A glutamate projected from a helix of the target, a DUF1797 family protein from Planococcaceae, and met side chains from all three binding loops (CDRs) of a 118-residue nanobody. Nearby, the nanobody's framework lay along a target strand. All structures and binding effects described here were computed, not measured.

Target sequence: MELNNIKELLMTISQYHTVNITQTFSKTGEDWIVVKCMPETRVLELTYIQTQTVEHHTSIDEAATIIARQIN

Starting nanobody: QWQLVESGGGLVQAGGSLRLSCTASGFSLSNSTVGWYRQTAGNEREWVAFIGRSGGIYYADSVKGRFTISRDNAKNTVYLQMNSLKPEDTAVYYCAARERRSAFEFHWGQGTPVTVSS

Predicted starting complex, target first:
């Protein structure tokens, strides 16, 4: 998935933050990263499925760059 | 007033097909990213499919190969063609759009319910 499309997805889920959208990104046909936008703070929560590691990001550009690196 | 209206849902047997529509009024989908999402009672709204402004198309793994997203700019409409439907596809389906140059607040519509019977 191209970086610009990842950015647009994250902007959309941030825009609709009151609904608690789950966005899954896959690598090679396996679920890799799940993204949520926290409703009250609009902080993006990235969960790495393989390690169950959780990261928080306030920047869509930063989060999209990380996701693009992880999924190629 | 900007609106998105979903339609095309219904009751269908497993293995069947439905085509959902997402029609915009008050703005153009040709310059928008559009996503389809679905929600079952008591759960979070799950991403299903996405079509970007440049035409990039992406699907959740659970629907890949069965669902097809497309855009008809003349009708200001985005479609979700759903084939080989399964009972686990039962949900209320919503579309969401984002225009690049706008900070419009889009309200979720009421959605279009899809029921897939076994």
């Amino acid at each position: 998935m191209e970086l610009n499309n990842i950015k647009e997805l994250l902007m959309t889920i941030s825009q609709y933050h009151t609904v608690n959208i789950t966005q899954t990104f896959s690598k090679t046909g396996e679920d890799w990263i799940v993204v949520k936008c926290m409703p009250e703070t609009r902080v993006l929560e990235l969960t790495y499925i393989q390690t169950q590691t959780v990261e928080h990001h306030t920047s869509i550009d930063e989060a999209a760059t990380i996701i693009a690196r992880q999924i190629n | 007033q900007w609106q998105l209206v979903e339609s095309g849902g219904g009751l269908v047997q497993a293995g069947g097909s439905l085509r959902l529509s997402c029609t915009a009024s008050g703005f153009s989908l040709s310059n928008s990213t559009v996503g389809w999402y679905r929600q079952t009672a008591g759960n979070e709204r799950e991403w299903v499919a996405f079509i970007g402004r440049s035409g990039g198309i992406y699907y959740a793994d659970s629907v890949k190969g069965r669902f097809t997203i497309s855009r008809d700019n003349a009708k200001n409409t985005v479609y979700l063609q759903m084939n080989s439907l399964k009972p686990e596809d039962t949900a209320v389906y919503y579309c969401a759009a984002r225009e690049r140059r706008s900070a419009f607040e889009f309200h979720w519509g009421q959605g279009t319910p899809v029921t897939v019977s076994s």

That glutamate was the target's Glu8. Every replacement was made in the binder, each time on the incumbent, the best design so far.

## Mutant 1: position 98

Arginine 98 to asparagine changed a CDR3 residue that formed a salt bridge with target Glu8 and lay against Met11. The mutant was predicted to be far less able to bind and was set aside. It could not be placed reliably on the target; a short, neutral amide probably could not replace arginine's reach and charge.

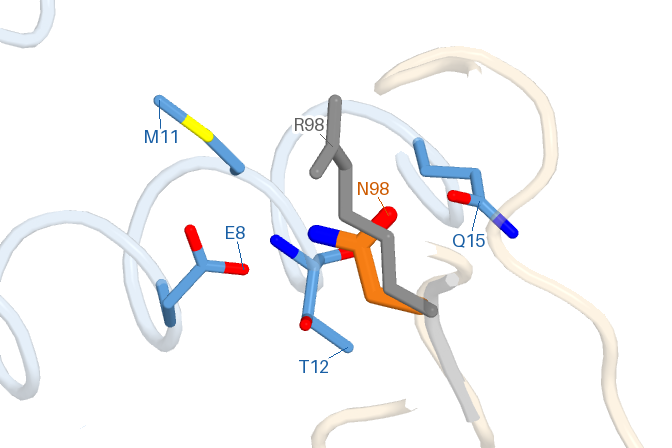
Arginine 98 to asparagine, overlaid on the incumbent's pose, with the old side chain gray, the new one orange, and target Glu8, Met11, Thr12 and Gln15 blue. In every panel, a dashed line is a polar contact in that particular model; the discussion ignores those that don't recur across predictions.

## Mutant 2: position 98

Arginine 98 to tyrosine exchanged the same partner of target Glu8 and Met11 for an aromatic ring. The predicted effect on binding was unfavorable, and arginine stayed. No dependable complex emerged, but the result suggested that bulk could not substitute for positive charge.

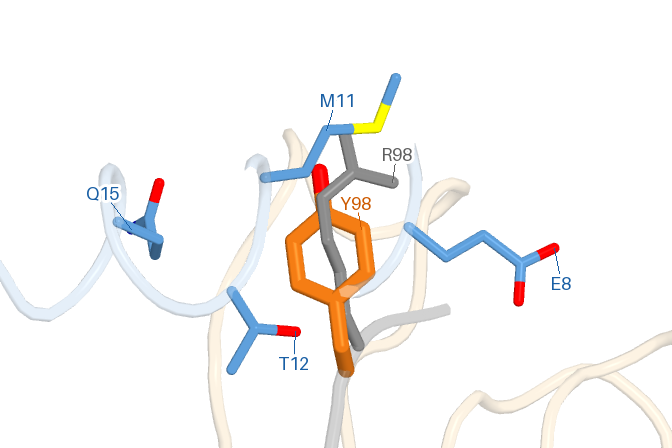
Arginine 98 to tyrosine, beside target Glu8, Met11, Thr12 and Gln15.

## Mutant 3: position 107

Histidine 107 to threonine altered a CDR3 residue that only grazed target Tyr16. There was reason to expect weaker binding, so histidine remained. The mutant's placement was uncertain, and so slight a contact did not explain the loss.

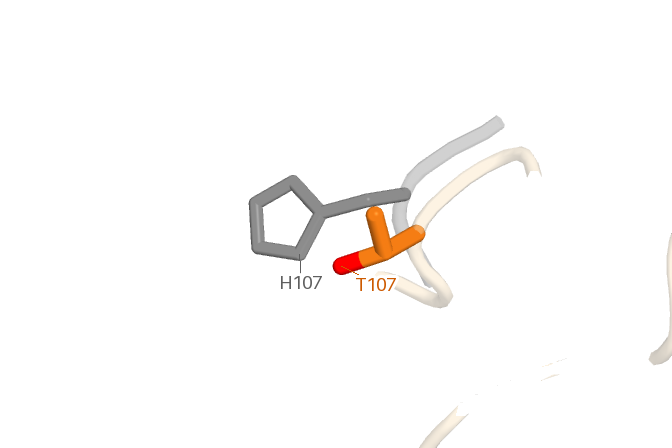
Histidine 107 to threonine, with no target residue near enough to draw.

## Mutant 4: position 53

Arginine 53 to serine shortened a CDR2 side chain that rested on target Glu8 and paired with its charge. The mutant was predicted to bind about as well, and the incumbent stood. Ser53 hydrogen-bonded to Glu8 through both backbone and side chain, perhaps offsetting the loss of its own salt bridge and that of binder Arg98.

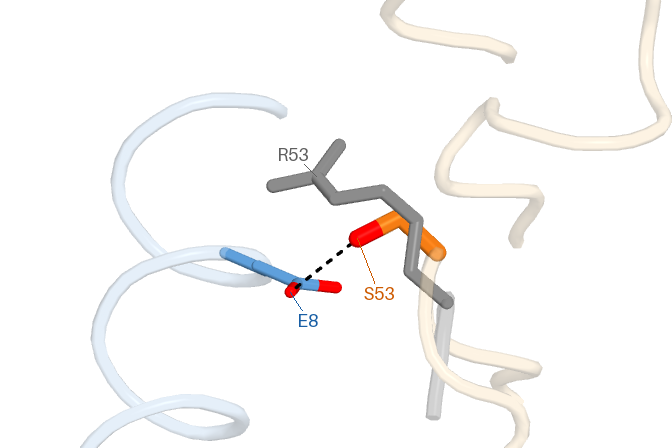
Arginine 53 to serine, beside target Glu8.

## Mutant 5: position 105

Glutamate 105 to leucine changed a CDR3 residue with no lasting target contact. The computed effect on binding was strongly favorable, and this mutant became the incumbent.

Leu105 settled against target Gln15. Elsewhere, binder Glu44 traded packing for a hydrogen bond with target Thr22, and binder Trp47 and Asp61 reached target Thr24 and Glu30, respectively. Binder Ala96 and Phe106 stopped packing against target Tyr16. Leucine may have helped because a nonpolar side chain sheds water at an interface more cheaply than a carboxylate.

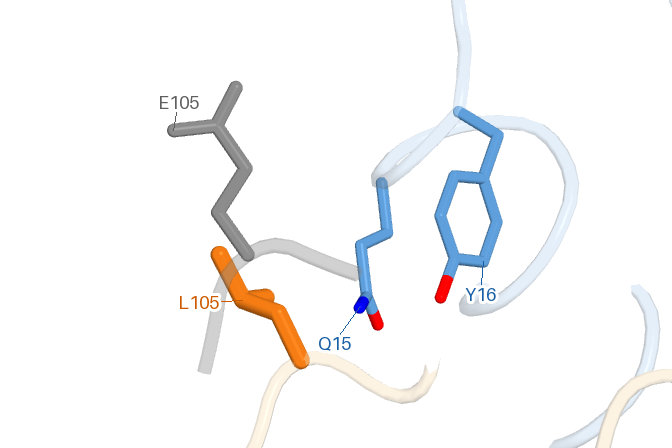
Glutamate 105 to leucine, beside target Gln15 and Tyr16.

## Mutant 6: positions 33, 58 and 106

Threonine 33 to histidine, tyrosine 58 to glutamine and phenylalanine 106 to valine came together. In CDR1, Thr33 had touched target Glu8, while the backbone of binder Phe106 hydrogen-bonded to target Tyr16. In CDR2, Tyr58 had covered target Met1 and Asn5, hydrogen-bonding to Asn5 and the Glu2 backbone.

Binding was expected to be far weaker, and none was kept. With no trustworthy structure, this mutant alone could not apportion the blame.

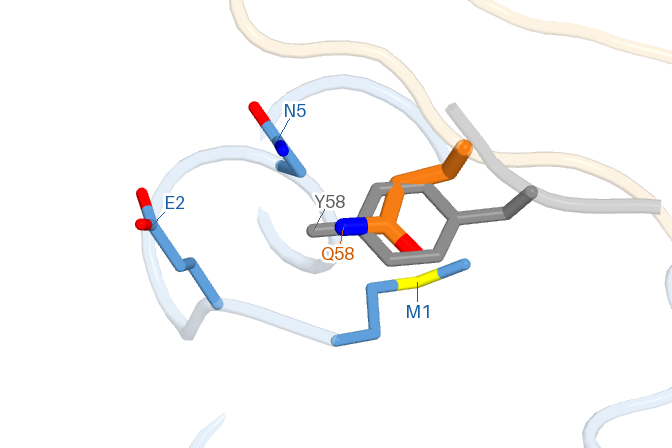
Tyrosine 58 to glutamine, beside target Met1, Glu2 and Asn5.

## Mutant 7: position 33

Threonine 33 to alanine trimmed a side chain lying against target Glu8. The binder was predicted to be about as able to bind, and the incumbent stayed. Ala33 still touched Glu8, suggesting that the hydroxyl was dispensable. Binder Trp47 and Leu105 lost their packing with target Thr24 and Gln15 at no evident cost.

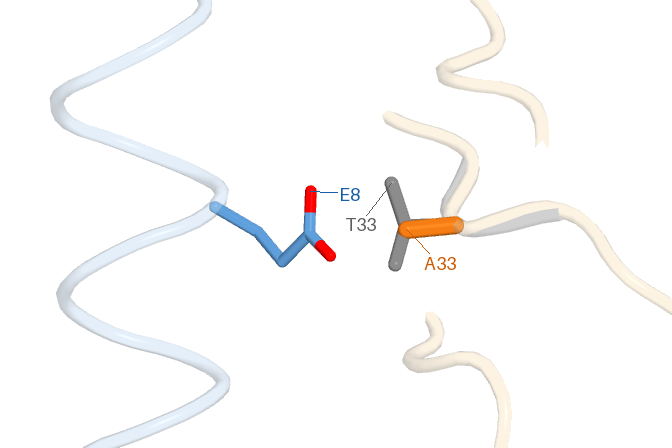
Threonine 33 to alanine, beside target Glu8.

## Mutant 8: position 58

Tyrosine 58 to glutamine, now alone, removed the ring that met target Met1, Glu2 and Asn5. The modelled effect on binding was strongly unfavorable, so tyrosine was retained. New contacts could not be assigned, but a flexible amide probably could not combine packing and hydrogen bonding as tyrosine did. This replacement could have accounted for mutant 6.

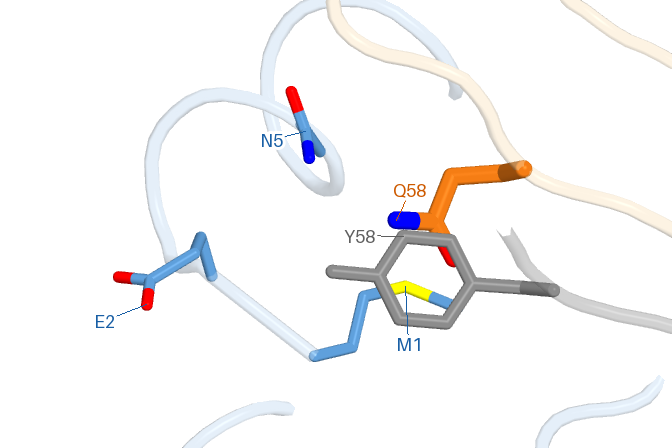
Tyrosine 58 to glutamine, with target Met1, Glu2 and Asn5.

## Mutant 9: positions 52, 58 and 106

This mutant combined glycine 52 to glutamine, tyrosine 58 to glycine and phenylalanine 106 to leucine. Gly52 had brushed target Asn5, Tyr58 had held target Met1, Glu2 and Asn5, and the Phe106 backbone had bonded to target Tyr16. There was reason to expect much weaker binding, and all three were dropped. The complex was uncertain; losing the tyrosine was a plausible cause, though not an isolated one.

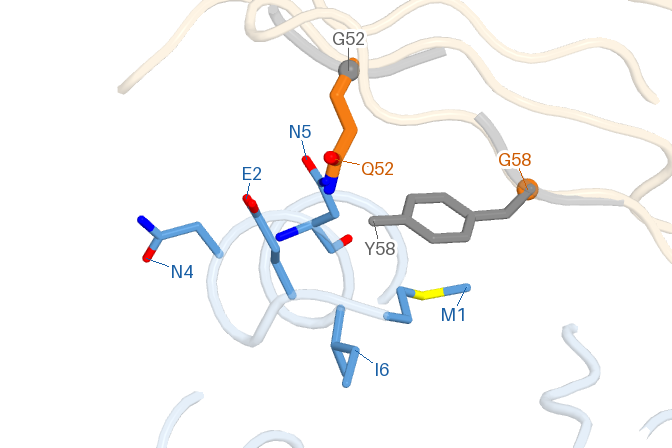
Tyrosine 58 to glycine and glycine 52 to glutamine, overlaid on the incumbent's pose near target Met1, Glu2, Asn4, Asn5 and Ile6.

## Mutant 10: position 56

Glycine 56 to asparagine added a side chain where CDR2 skimmed target Asn5. The mutant was predicted to be much less able to bind and was discarded. Asn56 only grazed target Glu2 and Asn5, and binder Glu44 lost its hydrogen bond to target Thr22. These small shifts did not readily explain so large a loss.

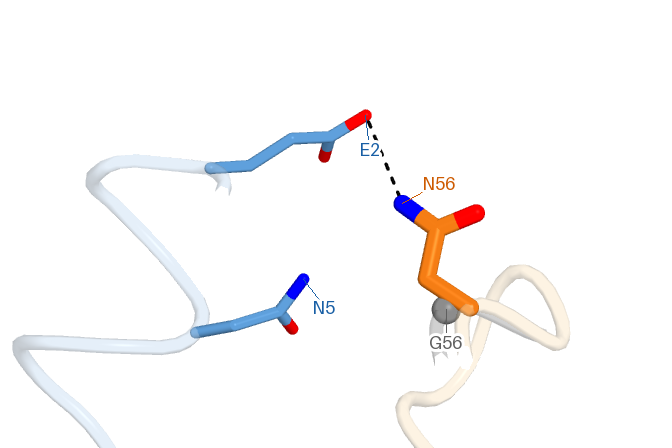
Glycine 56 to asparagine, beside target Glu2 and Asn5.

## Mutant 11: position 56

Glycine 56 to aspartate put a carboxylate at the same light contact with target Asn5. The predicted effect on binding was favorable, making this the incumbent. Asp56 hydrogen-bonded to Asn5, and binder Arg98 gained a hydrogen bond to target Thr12. Since the similarly sized asparagine had fared poorly, the gain probably reflected aspartate's strength as a hydrogen-bond acceptor more than its bulk.

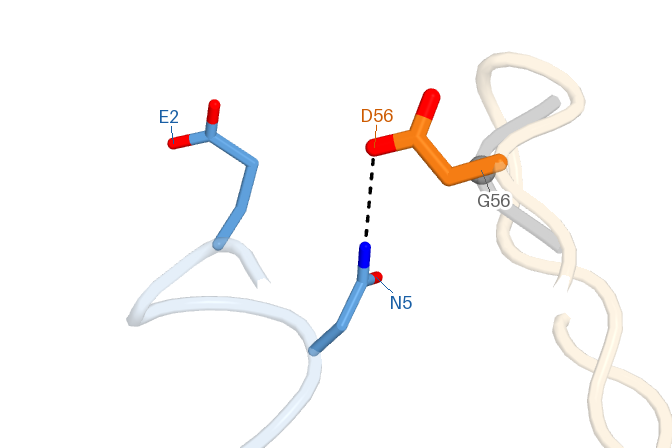
Glycine 56 to aspartate, beside target Glu2 and Asn5.

## Mutant 12: positions 58, 98 and 105

Tyrosine 58 to histidine accompanied arginine 98 to tyrosine and leucine 105 to glutamate. Tyr58 had engaged target Met1, Glu2 and Asn5; Arg98, target Glu8, Met11, Thr12 and Gln15; and Leu105, lightly, target Gln15 and Tyr16. Far weaker binding was expected, and the incumbent held. No reliable arrangement was found, and any of the three could have contributed.

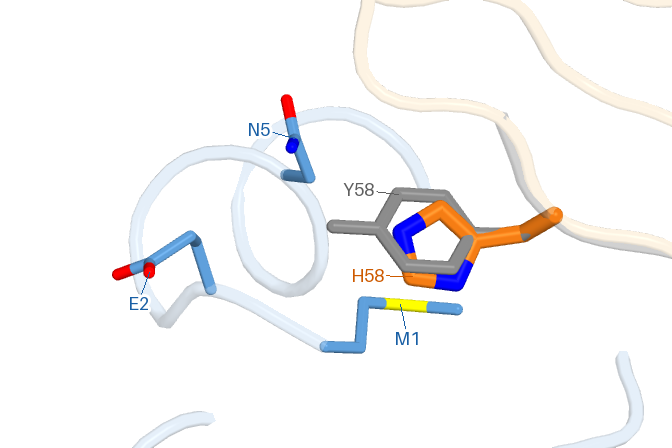
Tyrosine 58 to histidine, overlaid on the incumbent's pose near target Met1, Glu2 and Asn5.

## Mutant 13: position 98

Arginine 98 to tyrosine was tried alone on this incumbent, where arginine bridged to target Glu8, touched Met11 and hydrogen-bonded to Thr12 and Gln15. The mutant was computed to be far less able to bind, and arginine stayed. Its contacts were unresolved, but the steeper fall than in mutant 2 may have reflected arginine's added hydrogen bonds.

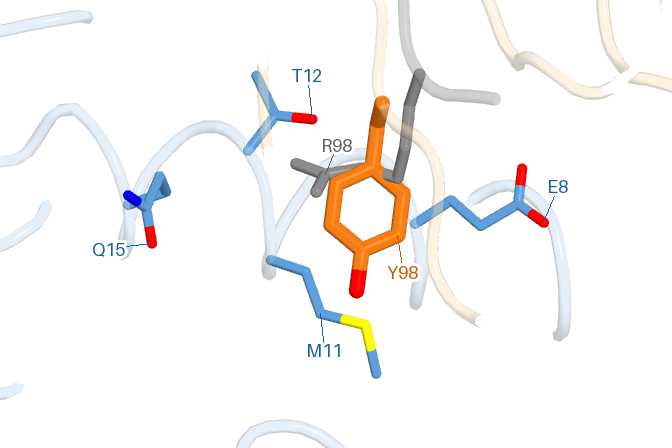
Arginine 98 to tyrosine, with target Glu8, Met11, Thr12 and Gln15.

## Mutant 14: position 58

Tyrosine 58 to asparagine placed a small amide where the ring met target Met1, Glu2 and Asn5. The predicted effect on binding was strongly unfavorable, and it was not adopted. No credible placement emerged; like glutamine, asparagine presumably lacked the ring's broad packing surface.

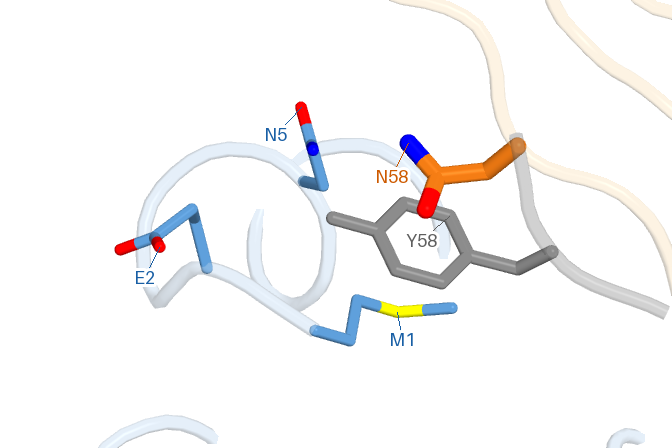
Tyrosine 58 to asparagine, beside target Met1, Glu2 and Asn5.

## Mutant 15: positions 33, 99 and 106

Threonine 33 to alanine joined glutamate 99 to proline and phenylalanine 106 to glutamate. Thr33 had touched target Glu8, and binder Glu99 had no consistent partner. Phe106 had lain against target Thr12 and Tyr16, its backbone bonding to the latter. There was reason to expect stronger binding, and all three entered the incumbent.

Ala33 kept its contact, Pro99 made no stable one, and Glu106 merely brushed target Tyr16. Binder Phe104 gained packing with target Gln15, while binder Arg98 lost its bond to target Thr12. Proline may have stiffened CDR3 in a useful shape, but no single replacement could be credited.

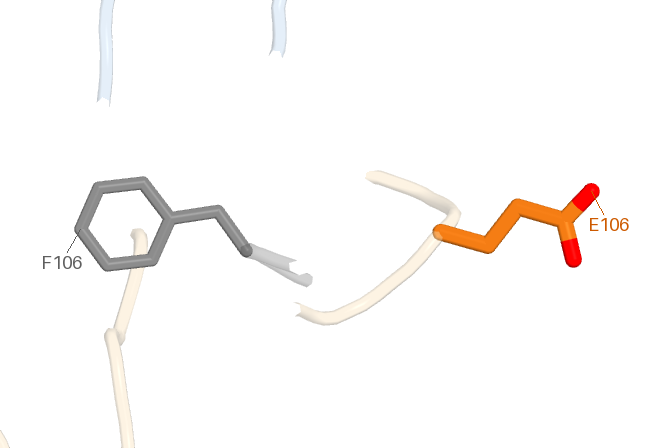
Phenylalanine 106 to glutamate, with the old binder overlaid on the new pose and no target residue near enough to draw.

## Mutant 16: position 101

Arginine 101 to glycine removed a CDR3 side chain that hydrogen-bonded to target Asn4. The mutant was predicted to bind about as well, so the incumbent remained. Gly101 had no persistent contact, and binder Asp56 came near the like-charged target Glu2. The lost bond apparently contributed little.

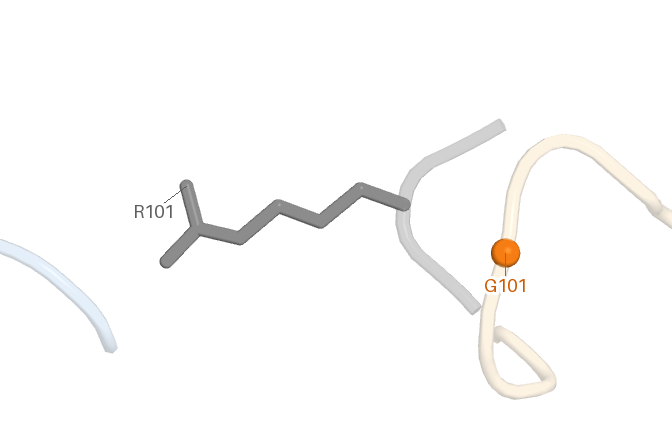
Arginine 101 to glycine, with the old binder overlaid on the new pose and no target residue near enough to draw.

## The resulting design

Mutant 15 was the best overall, with a confidently modelled interface and far better predicted binding than the start. It carried Ala33, Asp56, Pro99, Leu105 and Glu106.

Final nanobody: QWQLVESGGGLVQAGGSLRLSCTASGFSLSNSAVGWYRQTAGNEREWVAFIGRSGDIYYADSVKGRFTISRDNAKNTVYLQMNSLKPEDTAVYYCAARPRRSAFLEHWGQGTPVTVSS

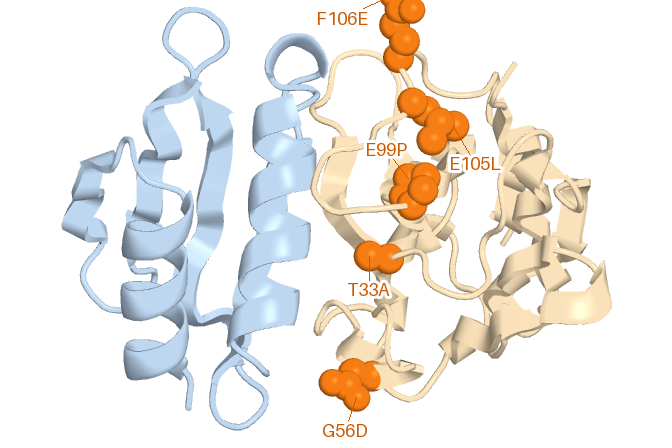
The whole final complex, with the target pale blue, the binder pale orange and side chains that differ from the start as orange spheres.

The predictions favored two anchors on the binder: tyrosine at 58, packing and hydrogen-bonding at the target's N-terminus, and arginine at 98, reaching target Glu8 and Met11. They also favored leucine over glutamate at binder position 105 and a hydrogen-bonding aspartate at 56, while tolerating smaller residues at 33, 53 and 101. Framework Tyr37, Glu44, Arg45, Trp47 and Trp108 held the target strand around Ile21 and Thr22, though none was varied. The replacements to avoid, on these predictions, were amides at 58, asparagine or tyrosine at 98, asparagine at 56 and threonine at 107.